# Mutational analysis of a minibinder against a DUF861 protein

A lone tryptophan, accompanied by tyrosines, marks one part of an otherwise acid-rich site on the target, a DUF861 domain-containing protein from Gammaproteobacteria. All structures and binding effects described here were predicted by computation, and none was measured.

Target sequence: MRKAIVAALVFGVTFACSAAEHPVLMRGALLNGEIFADPRAESLDETSASGTVGARDLVVHESDDGCLQTGVYETGRNRYQVDEPYEHDEFMYFLQGGVTLSSGDGTVIEAVAGDGVLVPKGWTGTWDSAGYRKLYVIYDCPD

Starting 75-residue binder: DEAESEEEVARKVAFIARAAADKNLSRKKMKAYVEILYELLKRNPKSKYVEIIKELVKALMRRLLRNPFRDDDDQ

A model of the two together, with the target as the first chain:
């Protein structure tokens, strides 16, 4: 009997064929948090200077090379000193809660529910939040 | 022009897939593996492993993008 040694090539990685190409809808009525009932949603811990809180992430789309992602993220109190330049561009639209972003030049942005924010790649500063739920688009594709 | 054999592609993919199963893999290593996988796709566009490579890239990129605030050095 011959045993297939290569059969475990994707062991430890969830195999999902992303063959379908079509528009993706995030229904507004579900953005109160019901969208996290989607079985693709993940529960995780977020650890910051404010301690560890529970968070939920639903990635509704990612490009084949993984450099473009969009989804919904929800978390509790968090605070970061962003000393290493932000590694991607991120657009956020706050559905609930918000964030205070302070830049080195003295600019301070206080975003609340209903606000959109773009954090550009290369940004450094302070991120401070009592918690939020956001739509996001993250972009880090090569030129 | 230096496309790998399918056996070489399989070995590289298997190594990275096993490394990626470690939930403590450093950001520096995850970035390095993504670059290796991008180059594998570029050099081997007709490999039978292309779709597996793409799934592995997406898995690593999801981890990288989810936590952009930590600067984890290789331990």
């Amino acid at each position: 009997m011959r045993k297939a040694i290569v059969a475990a090539l994707v062991f430890g990685v969830t195999f999902a064929c992303s063959a379908a190409e079509h528009p993706v809808l995030m229904r507004g009525a579900l953005l109160n948090g019901e969208i996290f009932a989607d079985p693709r949603a993940e529960s995780l811990d977020e650890t910051s200077a404010s301690g560890t809180v529970g968070a939920r992430d639903l990635v509704v789309h990612e490009s084949d090379d993984g450099c473009l992602q969009t989804g919904v993220y929800e978390t509790g109190r968090n605070r970061y000193q962003v000393d290493e330049p932000y590694e991607h561009d991120e657009f956020m639209y706050f559905l609930q809660g918000g964030v205070t972003l302070s830049s080195g030049d003295g600019t301070v942005i206080e975003a609340v529910a209903g606000d959109g924010v773009l954090v550009p790649k290369g940004w450094t500063g302070t991120w401070d939040s009592a918690g939020y739920r956001k739509l996001y688009v993250i972009y880090d594709c090569p030129d | 022009d230096e496309a790998e054999s399918e056996e070489e592609v399989a070995r590289k993919v298997a190594f990275i897939a096993r490394a990626a199963a470690d939930k403590n893999l450093s950001r520096k290593k995850m970035k390095a593996y993504v670059e290796i996988l991008y180059e594998l796709l570029k050099r081997n566009p007709k490999s039978k492993y292309v779709e597996i490579i793409k799934e592995l890239v997406k898995a690593l990129m999801r981890r990288l993008l989810r936590n952009p605030f930590r600067d984890d050095d290789d331990q």

All mutations were in the binder. Each mutant was made from, and compared with, the best design so far, called the template.

## 1. Y49I/K54R

In helix 3, Y49 had no steady target contact and K54 grazed target D64. Predicted affinity was about the same, and the template stayed. The binder shifted and R54 rested against D64, but this closer contact brought no evident benefit.

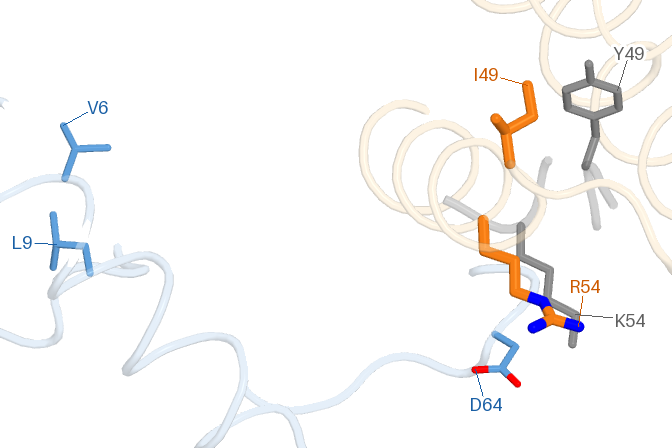
K54R and Y49I (old side chains gray, new orange) with target V6, L9 and D64 (blue). These views use one predicted model apiece and draw its polar contacts as dashes; the text goes by what most predictions agree on, which may be fewer bonds.

## 2. A21Q/M61K

A21 in helix 1 had no steady partner, while M61 in helix 3 lay against target G66 and C67. The mutant was predicted to bind better and became the template. In a shifted pose, K61 hydrogen-bonded to the backbones of target G66 and D140 and formed a salt bridge with D140. Q21 remained unengaged, so lysine's charged tip probably explained the gain.

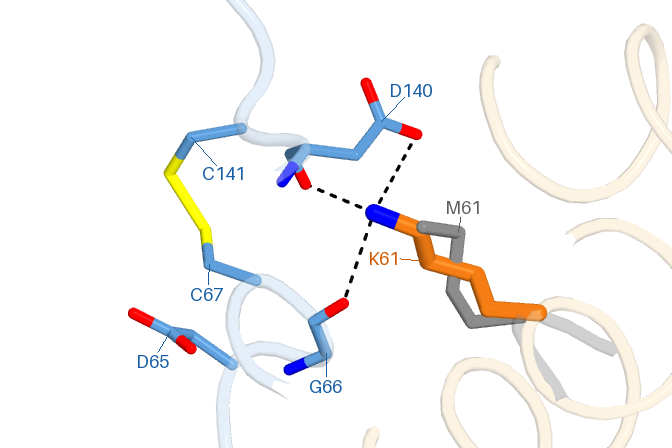
M61K with target G66, C67 and D140.

## 3. E7T/Q21A/R27F

E7 and R27 formed salt bridges with target R2 and E87, respectively; Q21 had no partner. Predicted binding hardly changed, and the template was retained. None of the new residues made steady contact, suggesting that these bridges were dispensable and that Q21 had contributed little to mutant 2.

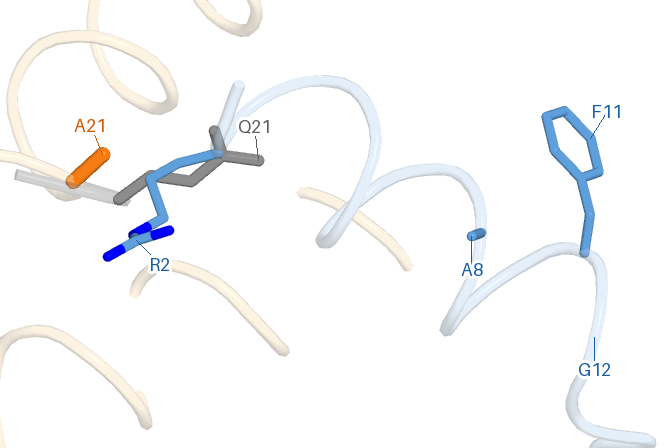
Q21A with target R2, A8, F11 and G12.

## 4. A14S/V57P/K61E

A14 brushed target I5, V57 brushed target D65 and G66, and K61 bonded to target G66 and D140. A large predicted loss followed, and the mutant was discarded. It could not be placed confidently on the target. Glutamate may have repelled D140, and proline may have disrupted helix 3.

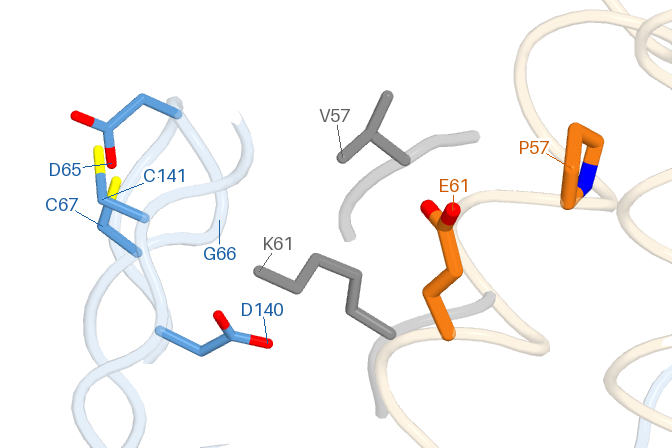
K61E and V57P with target D65, G66 and D140.

## 5. K61A/D71Y

K61 held target G66 and D140, while D71, in the binder's terminal loop, sat near the like-charged target E84. This was a far poorer predicted binder and was dropped. No reliable pose emerged. Alanine cannot supply lysine's side-chain bonds, a plausible cause, although D71Y may have contributed.

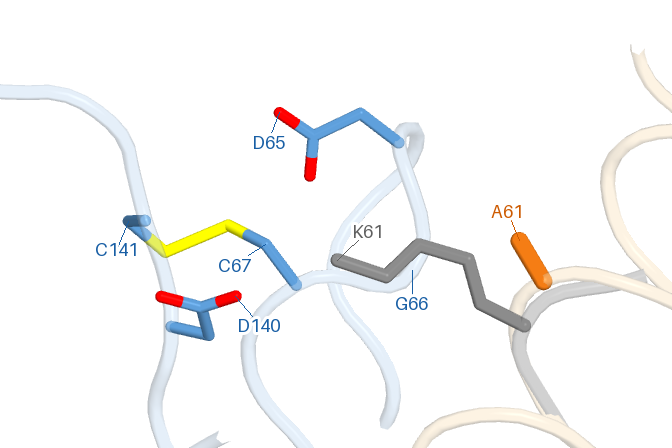
K61A with target G66, C67 and D140.

## 6. A10V/K61P

A10 lacked a steady contact, whereas K61 linked target G66 and D140. Predicted affinity fell sharply, so the template stood. The binding geometry was again uncertain. Proline would both remove the lysine's bonds and break the helix's backbone hydrogen bonding, making it the likelier cause.

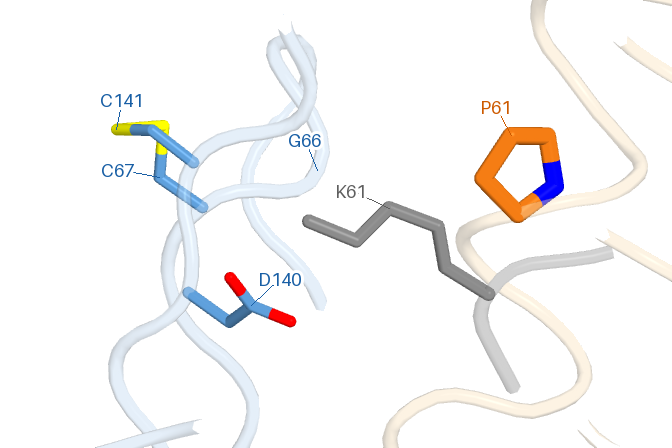
K61P with target G66, C67 and D140.

## 7. A14L/K58R

A14 grazed target I5; K58 lay along target E62, S63 and D64, pairing with the charge of D64. The mutant was predicted to bind about equally well and was not adopted. L14 only brushed target I5 and L9. R58 kept the salt bridge and hydrogen-bonded to the D64 backbone, apparently an even exchange for lysine.

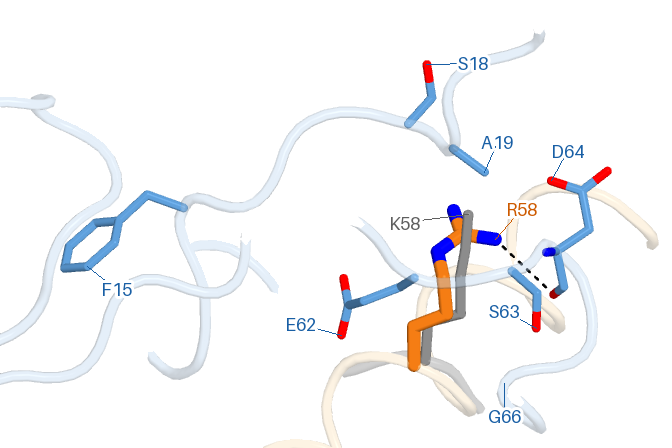
K58R with target E62, S63 and D64.

## 8. K54F/L65F

K54 lightly touched target D64, and L65 nestled against target Q69, H88, I138 and D140. A predicted gain made this the template. The pose shifted, with F54 against target D64 and D65, and binder K58 lost its salt bridge. F65 kept leucine's partners and may have filled the space among them better, though neither mutation was tested alone.

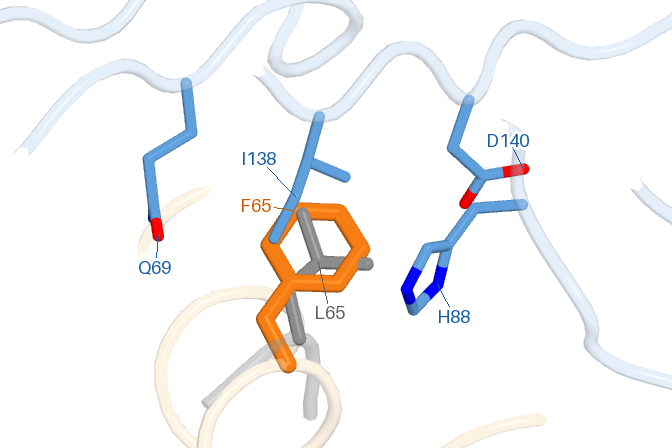
L65F with target Q69, H88, I138 and D140.

## 9. R66H/F69W

R66 formed salt bridges with target E42 and D57, while F69 met the target's hydrophobic patch of Y80, V82, Y86 and W127. Predicted affinity fell, and both mutations were rejected. In an altered pose, H66 hydrogen-bonded to D57 without the salt bridges, and W69 retained only Y80. Histidine probably lacked the reach and charge, and tryptophan may have been too bulky.

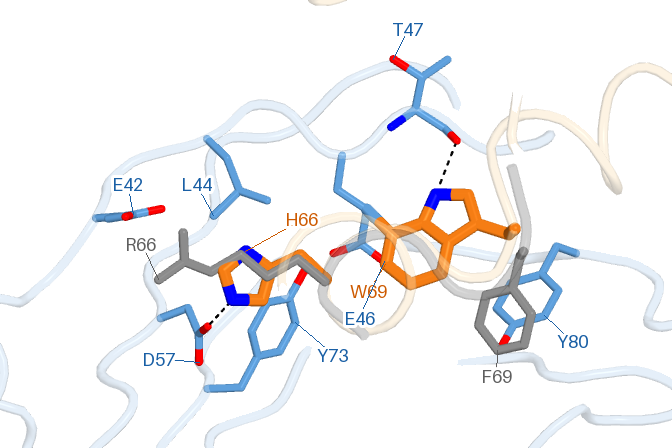
F69W and R66H with target E42, L44, D57 and Y80.

## 10. L56F/F65G

L56 had no steady partner; F65 contacted target Q69, H88, I138 and D140. The mutant was predicted to bind worse and was set aside. F56 reached target V13, but G65 scarcely met I138. Removing the ring likely left a gap, and glycine may also have loosened the helix.

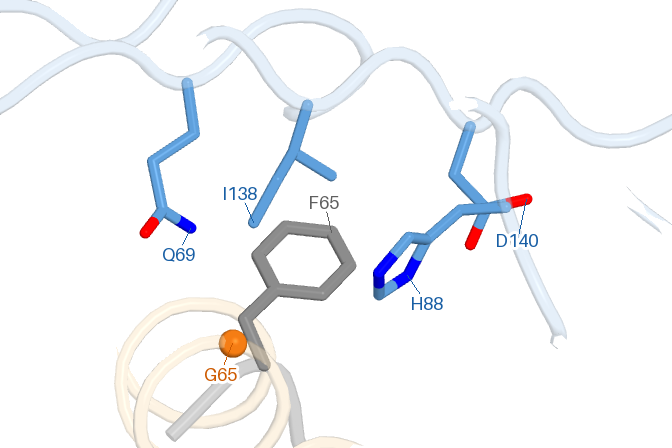
F65G with target Q69, H88, I138 and D140.

## 11. R11E/L56V/F65L

R11 and L56 made no steady contact, while F65 sat among target Q69, H88, I138 and D140. The result was a predicted loss, leaving the template in place. The binder moved, L65 no longer met D140, and E11 and V56 stayed unengaged. Together with mutants 8 and 10, this suggested a preference for phenylalanine at binder position 65.

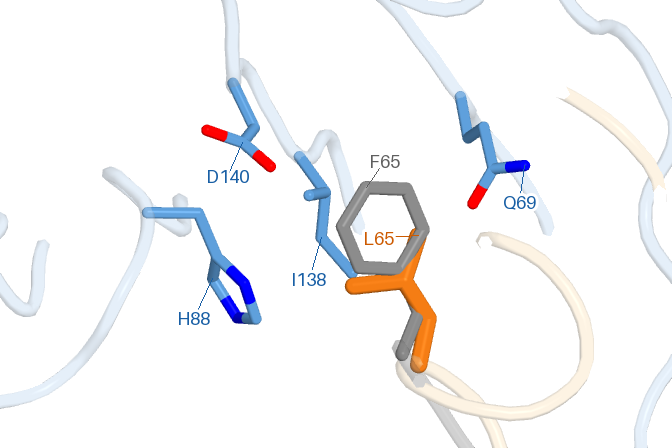
F65L with target Q69, H88, I138 and D140.

## 12. I53Q/K58Y

I53 had no steady target contact, and K58 leaned on target E62. Predicted affinity fell steeply, and the mutant was discarded. Y58 hydrogen-bonded to the target backbone at S63, G66, C67 and L68, but the pose shifted and binder K61 lost its packing against G66. The ring may have displaced more useful interactions, or the still unengaged Q53 may have weakened the binder's fold.

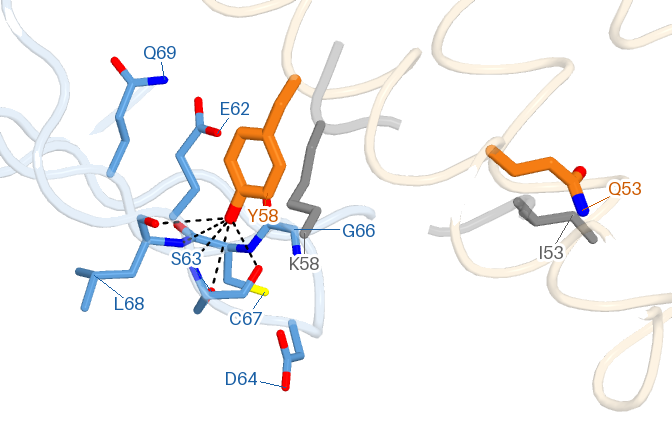
K58Y and I53Q with target S63, G66, C67 and L68.

## 13. A17P/E55K

A17 had no steady partner, and E55 grazed target T14. There was no clear predicted gain or loss, so the template remained. Neither new residue engaged the target. A shifted pose gave binder K58 and R62 salt bridges to target D64 and E42, respectively, without evident net benefit.

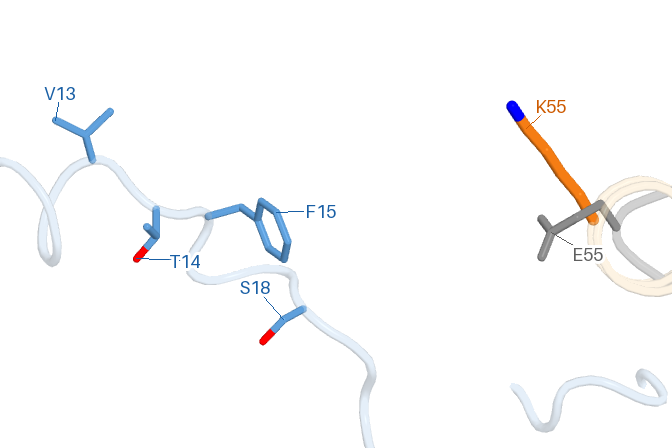
E55K with target V13, T14 and F15.

## 14. K58F/P68L

K58 touched target E62, and the loop residue P68 rested on target Y86. The mutant was predicted to bind far worse and was dropped. It yielded no dependable pose. As in mutant 12, a ring at position 58 may have fitted poorly, although losing proline could also have disordered the loop.

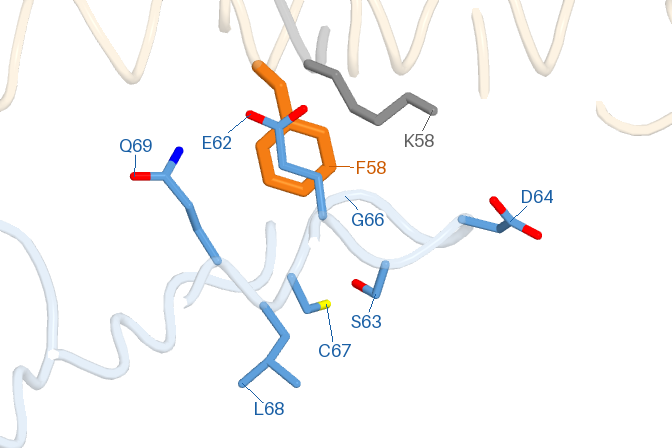
K58F with target E62, S63 and D64.

## 15. E55Q/L56F

E55 brushed target T14, while L56 lacked a partner. Predicted affinity held roughly level, and the template was kept. Q55 grazed target V13, and F56 made no steady contact. This apparent tolerance of L56F pointed to F65G as the cause of mutant 10's loss.

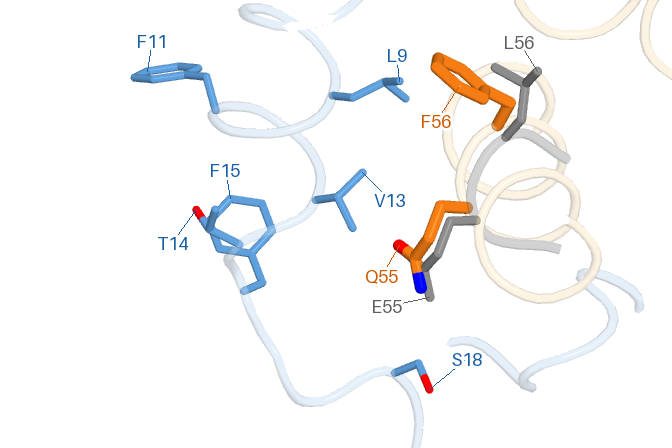
E55Q and L56F with target V13, T14 and F15.

## 16. R63E/D71K

R63 had no steady contact, and D71 lay near another acid, target E84. This better predicted binder became the template. With a shift in pose, E63 met target M1, binder A59 met target I5, and K71 formed a salt bridge with target D83. Exchanging repulsion for attraction plausibly helped, though the mutations' effects were not separated.

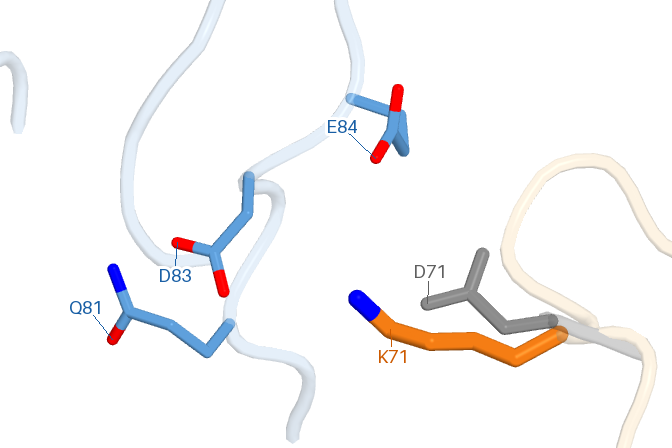
D71K with target Q81, D83 and E84.

## 17. E51R/F54K/K58V

E51 grazed target F15, F54 lay on target D64 and D65, and K58 touched target E62. Predicted affinity rose, and all three mutations were kept. R51 brushed target V13 and C17, K54 formed a salt bridge with D64, and V58 fitted against E62 and D64. Binder R62 also gained a bridge to target E42. Charge at 54 and compact packing at 58 may have complemented each other.

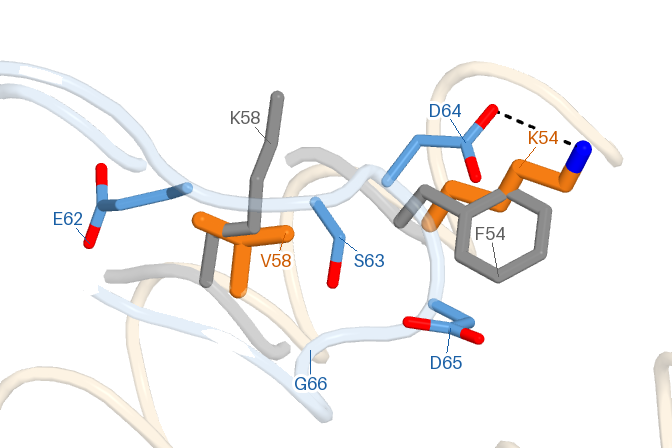
K58V and F54K with target E62, D64 and D65.

## What the predictions favored

Mutant 17 was the best design overall, a far better predicted binder than the start, with a confidently modelled interface. It carried A21Q/E51R/K58V/M61K/R63E/L65F/D71K, position 54 having returned to lysine.

Final sequence: DEAESEEEVARKVAFIARAAQDKNLSRKKMKAYVEILYELLKRNPKSKYVRIIKELVVALKRELFRNPFRKDDDQ

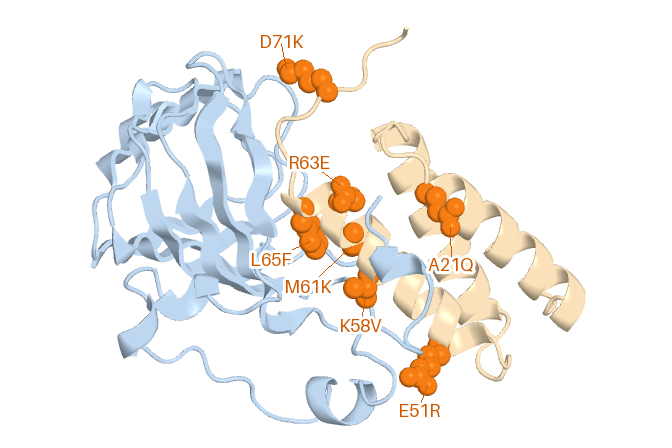
The final complex, with the target pale blue, the binder pale orange and side chains that differ from the start as orange spheres.

Helix 3 and the following loop carried most of the interface. The predictions favored long, basic side chains facing the target's acids, most clearly binder K61 at target D140 and the G66 backbone. Binder K54, R62, R66 and K71 followed the same pattern, pairing respectively with target D64, with E42 and E62, with E42 and D57, and with D83. Phenylalanine was favored at binder position 65, against target H88 and I138, and retained at 69, against the patch containing target W127. Binder position 58 accommodated valine, lysine or arginine.

Because mutations came in groups, individual preferences remain inferences. The predictions argued against replacing K61, shrinking F65, combining histidine at 66 with tryptophan at 69, placing an aromatic ring at 58, or introducing proline into helix 3.